Minibinder designs against bacterial D-aminoacyl-tRNA deacylase

Target, D-aminoacyl-tRNA deacylase: MRALVQRVANASVTVNGEETGAIEGGLLVLLGVRTGDTAQEADWIADKIAALRVFPDETGRMNLSLADTGRDALVVSQFTLYGSLKKGTRPSFSSAAAPQEAEALYERVVARLADTLGRPVPTGRFGAHMDVRLLNDGPVTLLLEREASGAA

Starting binder: GELTLTAEVVVDPNDPKRVLVVVTLEDENGEKLEFSFPATPNGLADAEDLLADFASDDDYEVEIDLEVEFEDPDDPASGSVTASVRRRKKR

The two are predicted to dock like this:
Amino acid sequence: MRALVQRVANASVTVNGEETGAIEGGLLVLLGVRTGDTAQEADWIADKIAALRVFPDETGRMNLSLADTGRDALVVSQFTLYGSLKKGTRPSFSSAAAPQEAEALYERVVARLADTLGRPVPTGRFGAHMDVRLLNDGPVTLLLEREASGAA
Amino acid sequence: GELTLTAEVVVDPNDPKRVLVVVTLEDENGEKLEFSFPATPNGLADAEDLLADFASDDDYEVEIDLEVEFEDPDDPASGSVTASVRRRKKR
């Protein structure tokens, strides 16, 4: 499972002109689910996102997490994080999980993150064409990955 | 399965005077963290702390040491980074 995490001053998702989720200062999370991912990968990703110390303290050092600051996460499904360009410039997505499996684990990440933070987590719309707006605050961009044991 | 830390110096494509360090940390459990940060004293300190927090667990404390050197101080592309990992058992 992969999460591309960006620290943002603001972010929002719209589908057909309707906003599905928005945050002010916090983390935009682009989540990709791999074939063979389990609940274990989902829970690890959610827990790491909540605990990442990427927000500045009083000294300007990155020392505070989402939990420490009361800031929010916006979670957006992004299967293209498993794009492969081994055979030229046209991506292959054979490692991305099937939509139904991916949706179930995506929902698990959102639910666990909301439980850990003690507040709702805004989202995109799984499987939709989404317009994602963000202002990266930094920039700060991190890639988190957890692969299931025995993944092919 | 040990900790694998790789690091390299990269010139920011949007600002040629800005030098970044890209790090990848991977463990034996397939857990990976990759990010970039400024090649500055505060940027290196932030990176060391983030990597240490990511790699440490209940049994082990991890310390990360990142050093950046420039063969030519006027040439950002001459930069190199040395990374070391020290793992110490907690009591």

All structures and outcomes here are predicted by a model, and none is measured in the laboratory.

1. What does R18V+A45Y do, given that binder Arg18, in a loop, grazes target Pro139 and binder Ala45, in the helix, hydrogen-bonds through its backbone to target Arg61? The design is inferior by the score to the start, which remains the working design. It cannot be placed reliably on the target, and neither mutation can be singled out.

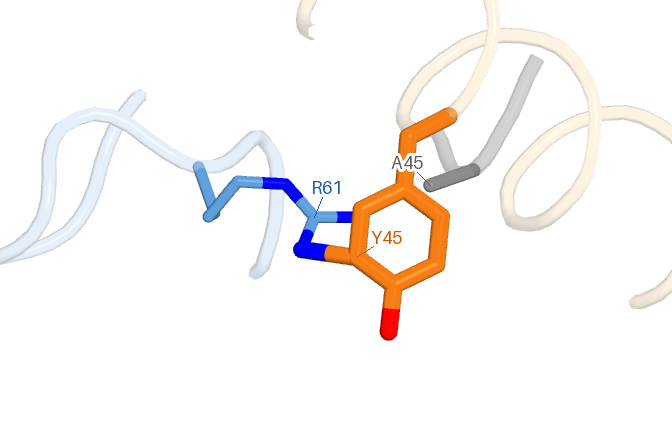
A45Y near target Arg61, with the old side chain gray, the new one orange and the target residue blue. Each close-up shows one of several predicted models, with close polar atoms joined by dashes; some don't hold up in repeat predictions, and the text doesn't count them.

2. Binder Phe54, in the helix, rests against target Trp44 and Lys48, so how does F54M fare? By the score it is far inferior to the working design. No dependable binding arrangement emerges, perhaps because flexible methionine cannot replace a flat ring against tryptophan.

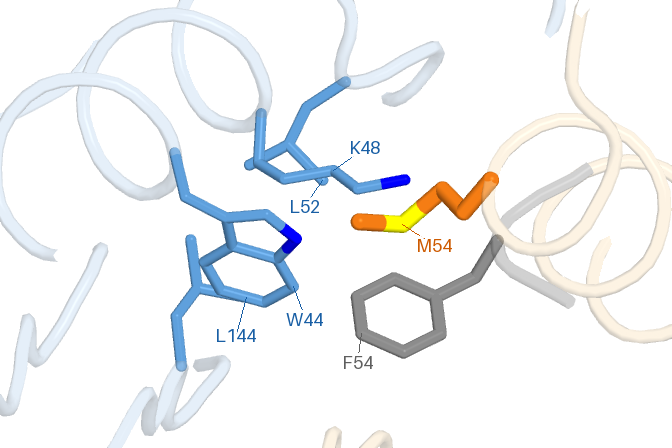
F54M with target Trp44, Lys48, Leu52 and Leu144.

3. What happens when D53E lengthens binder Asp53, a helix residue salt-bridged to target Arg53? The result is inferior by the score. The binder's placement becomes uncertain although the charge is kept, suggesting that side-chain length matters here.

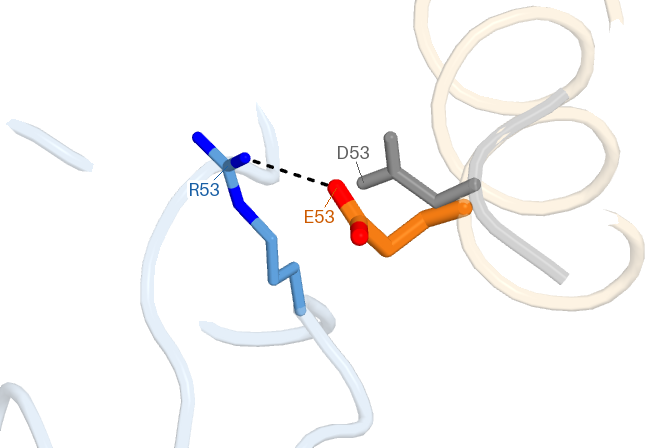
D53E beside target Arg53.

4. Binder Phe37, on strand 3, has no consistent target contact, so what comes of F37L? This design is far superior by the score and becomes the working design. Leu37 only brushes target Met62, but binder Asn42 now meets target Arg61, and binder Leu50 meets Met62. Removing the ring may let the helix settle closer to this target loop.

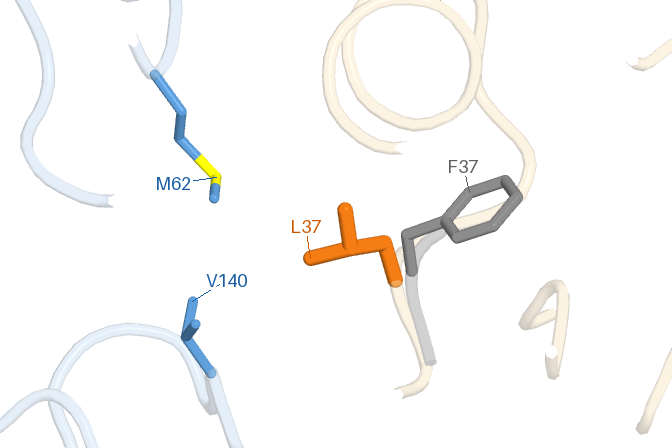
F37L with target Met62 and Val140.

5. How does D46N fare, where binder Asp46, in the helix, forms a salt bridge with target Arg61, touches target Met62 and hydrogen-bonds to its backbone? It is inferior by the score. Neutral Asn46 keeps the Met62 interactions but loses the salt bridge, and binder Asn42 and Ala45 also let go of Arg61. The negative charge probably holds that arginine in place.

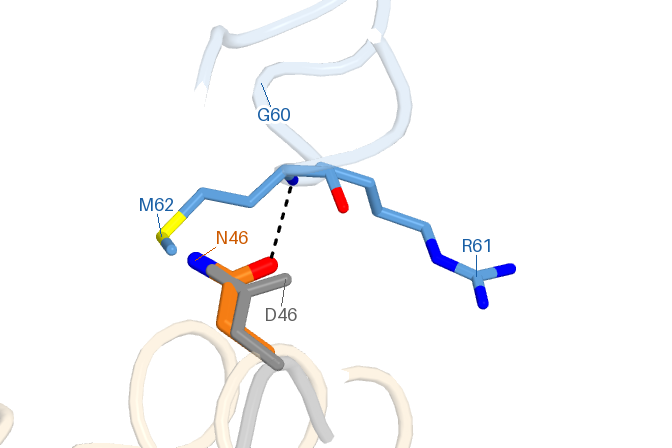
D46N with target Gly60, Arg61 and Met62.

6. On strand 3, binder Gly30 and Glu34 pair backbone to backbone with target Glu147 and Leu143, respectively, so what follows from G30L+E34T? The design is superior by the score, and both mutations are carried forward. The backbone bonds persist, and Leu30 also lies against Glu147. The added packing or threonine's preference for strands could explain the gain, but their effects are not separated.

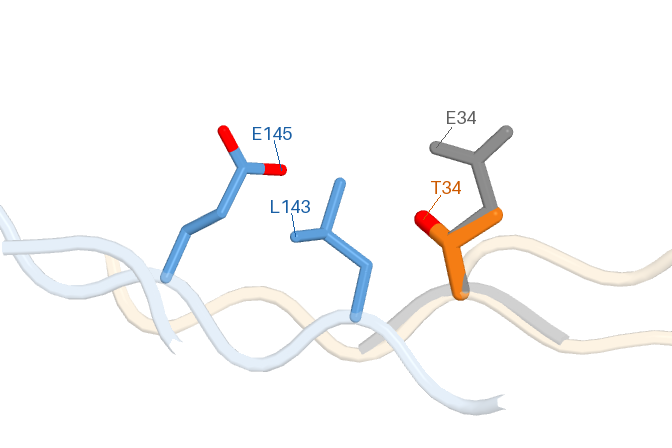
E34T with target Leu143 and Glu145.

7. What is the effect of A45D+D53Y, with binder Ala45 backbone-bonded to target Arg61 and binder Asp53 salt-bridged to target Arg53? The pair is far inferior by the score. Asp45 keeps the backbone bond, Tyr53 leans on target Ala51 and Arg53, and binder Leu50 reaches target Leu142. The new packing may not repay the lost salt bridge, though Asp45 could also be responsible.

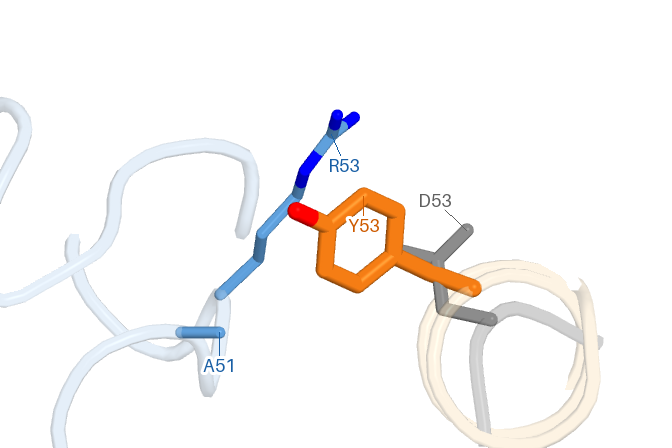
D53Y with target Ala51 and Arg53.

8. Binder Thr34 pairs with the backbone of target Leu143, so what does T34W bring? By the score, this design is inferior. Trp34 keeps the pairing and adds packing against Leu143, but binder Lys32 stops packing against target Glu145. The bulky ring may crowd its neighbor on that face of the strand.

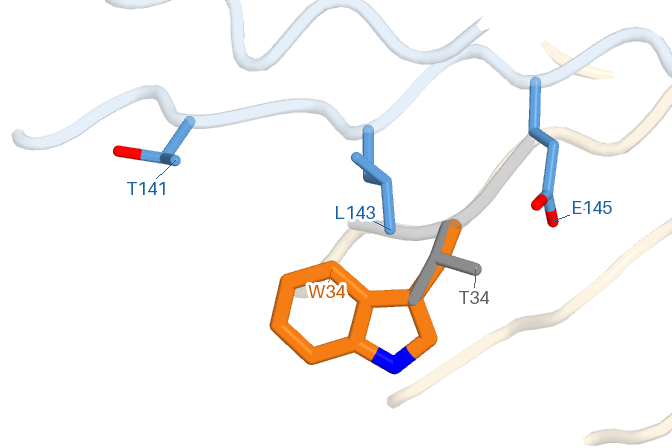
T34W with target Thr141, Leu143 and Glu145.

9. What about L30Y+F35R, where binder Leu30 touches and backbone-pairs with target Glu147, and binder Phe35, on strand 3, contacts target Leu142? This combination is far inferior by the score. The model finds no reliable complex. Placing a charge against hydrophobic Leu142 is a plausible cause, although Tyr30 may contribute.

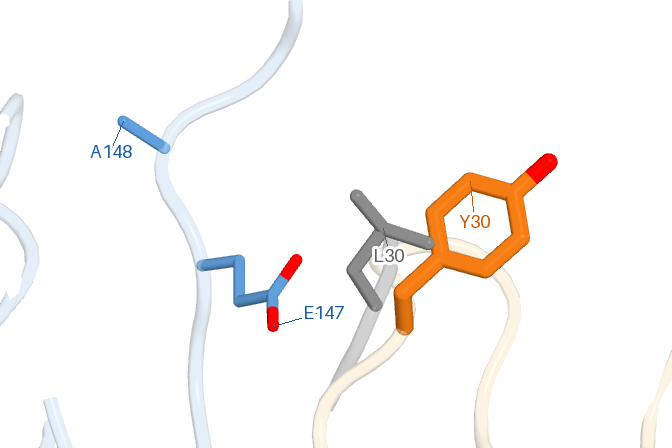
L30Y, with the variant overlaid on the earlier design's pose, near target Glu147 and Ala148.

10. Binder Leu37 now sits against target Met62, so how does L37Y compare? It is far inferior to the working design by the score. Tyr37 still touches Met62, so the contacts do not explain the drop. Since phenylalanine also trails leucine, an aromatic ring probably fits poorly here.

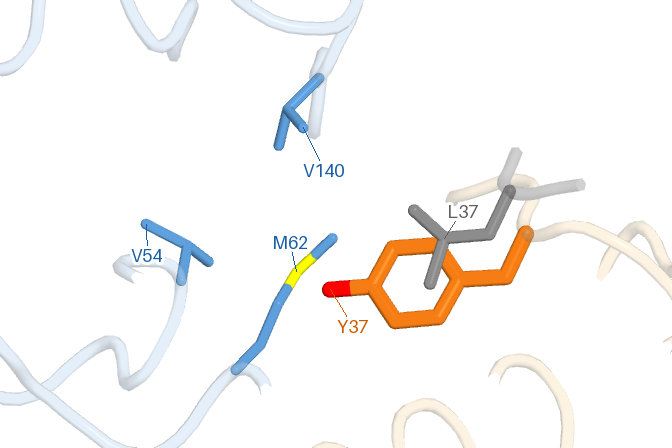
L37Y with target Val54, Met62 and Val140.

11. Binder Glu31, on strand 3, lies against target Trp44 and Arg146, hydrogen-bonded to the first and salt-bridged to the second, while binder Phe54 contacts target Trp44, Lys48 and Leu144. Where does E31R+F54L rank? By the score it is far inferior. Arg31 keeps the packing but brings positive charge near target Lys48 and Arg146. Leu54 touches target Lys48 and Leu52 and backbone-bonds to Lys48, leaving Trp44 and Leu144. Binder Ser36, Leu37 and Leu50 gain contacts, while binder Leu33 loses target Leu142. Repulsion and loss of the ring may both contribute.

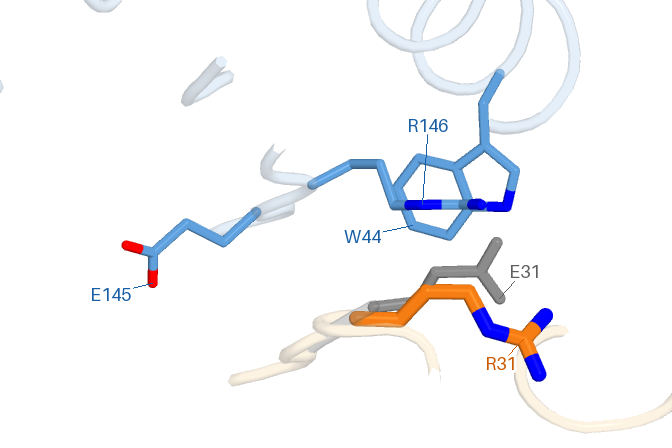
E31R with target Trp44, Glu145 and Arg146.

12. What results from F35V, which shrinks binder Phe35 where it meets target Leu142? Superior by the score, this becomes the working design. Val35 still touches Leu142, while binder Ser36 gains backbone pairing with target Thr141, and binder Arg18 and Leu37 settle against target Pro139 and Val140, respectively. A compact, strand-favoring side chain may let the strands pair further along.

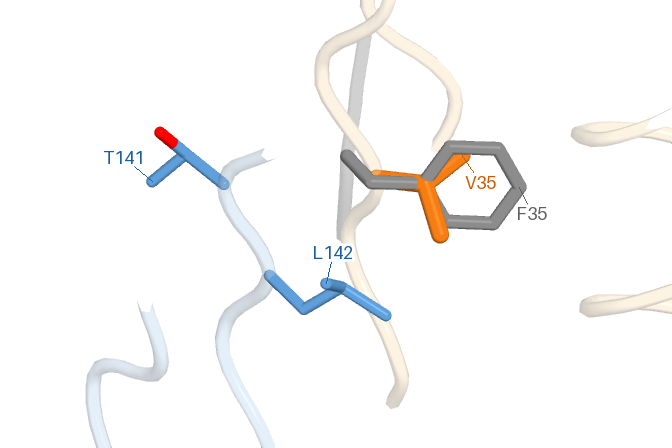
F35V with target Thr141 and Leu142.

13. How does T34L+L50I fare, given that binder Thr34 backbone-pairs with target Leu143 and binder Leu50, in the helix, nestles against target Val54 and Met62? The design is far inferior by the score. Leu34 keeps the pairing, but Ile50 only skims target Arg53, Val54, Met62 and Leu142. Binder Pro38 loses target Pro139, though binder Leu30 regains a backbone bond to target Glu147 that the working design lacks. Isoleucine's branching may spoil the helix's fit, but Leu34 cannot be ruled out.

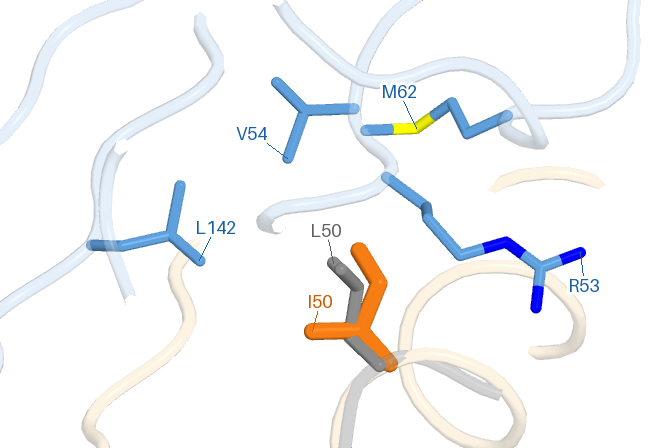
L50I with target Arg53, Val54, Met62 and Leu142.

14. What does E31R do alone, replacing binder Glu31 with its hydrogen bond to target Trp44 and salt bridge to target Arg146? The mutant is inferior by the score. Arg31 touches both residues but makes neither bond. Again binder Leu30 regains its backbone bond and binder Pro38 loses its contact. The likely cost is trading attraction to Arg146 for repulsion.

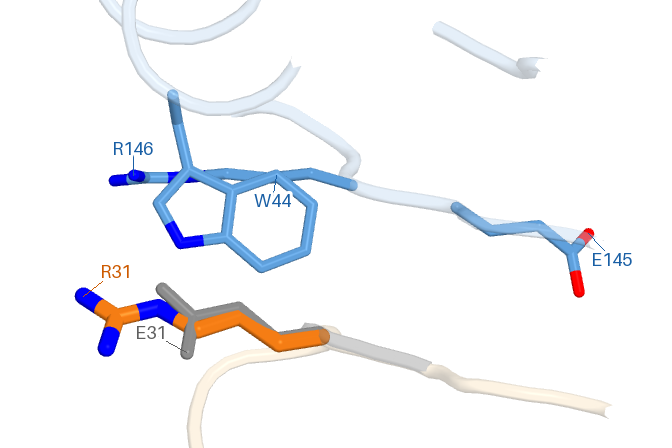
E31R beside target Trp44, Glu145 and Arg146.

15. Binder Leu20, on strand 2, grazes target Pro139, and binder Leu30 lightly touches the target from Glu145 to Ser149, so what comes of L20K+L30I? By the score, the result is far inferior. Lys20 has no lasting target contact, while Ile30 backbone-pairs with target Glu147 and touches Ser149. Binder Arg18, Asp27 and Glu28 gain hydrogen bonds, but binder Lys32 loses its salt bridge to target Glu145 and binder Pro38 leaves Pro139. These losses may outweigh the gains, though neither mutation is tested alone.

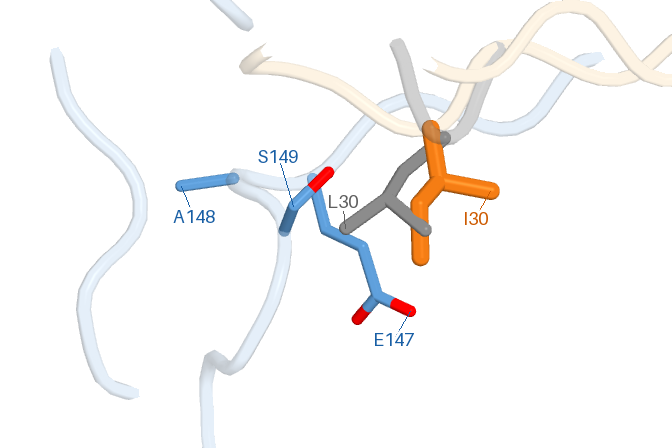
L30I with target Glu147, Ala148 and Ser149.

The best overall is design 12, which carries G30L+E34T+F35V+F37L, has a confidently predicted interface and is far superior to the start by the score.

Final binder: GELTLTAEVVVDPNDPKRVLVVVTLEDENLEKLTVSLPATPNGLADAEDLLADFASDDDYEVEIDLEVEFEDPDDPASGSVTASVRRRKKR

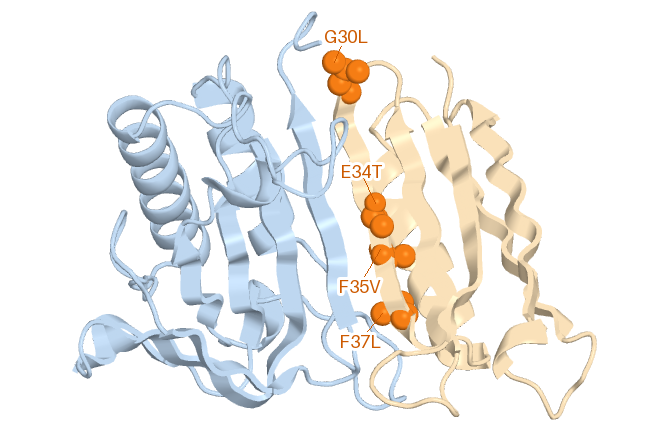
The whole final complex, with the target pale blue, the binder pale orange and side chains that differ from the start as orange spheres.

The predictions favor a binder whose strand 3 pairs through the backbones of Lys32, Thr34 and Ser36 with target Glu145, Leu143 and Thr141. Along that strand, they favor aliphatic side chains: Leu33 and Val35 against target Leu142, and Leu37 against target Met62 and Val140. From the binder helix, they favor aromatic Phe54 against target Trp44, Lys48 and Leu144, and probably Leu50 against target Val54 and Met62.

Charges should complement the target, with binder Glu31 facing Arg146, binder Asp46 and Asp49 facing Arg61, and binder Lys32 facing Glu145. Aspartate is also preferred to glutamate at binder position 53, although its salt bridge is not among the final contacts.

In the binder, the predictions argue against aromatic rings at 35 and 37, tryptophan at 34, arginine at 31, a neutral amide at 46 and loss of the ring at 54. Added contacts alone are no assurance of stronger predicted binding, especially when a salt bridge is lost along the way.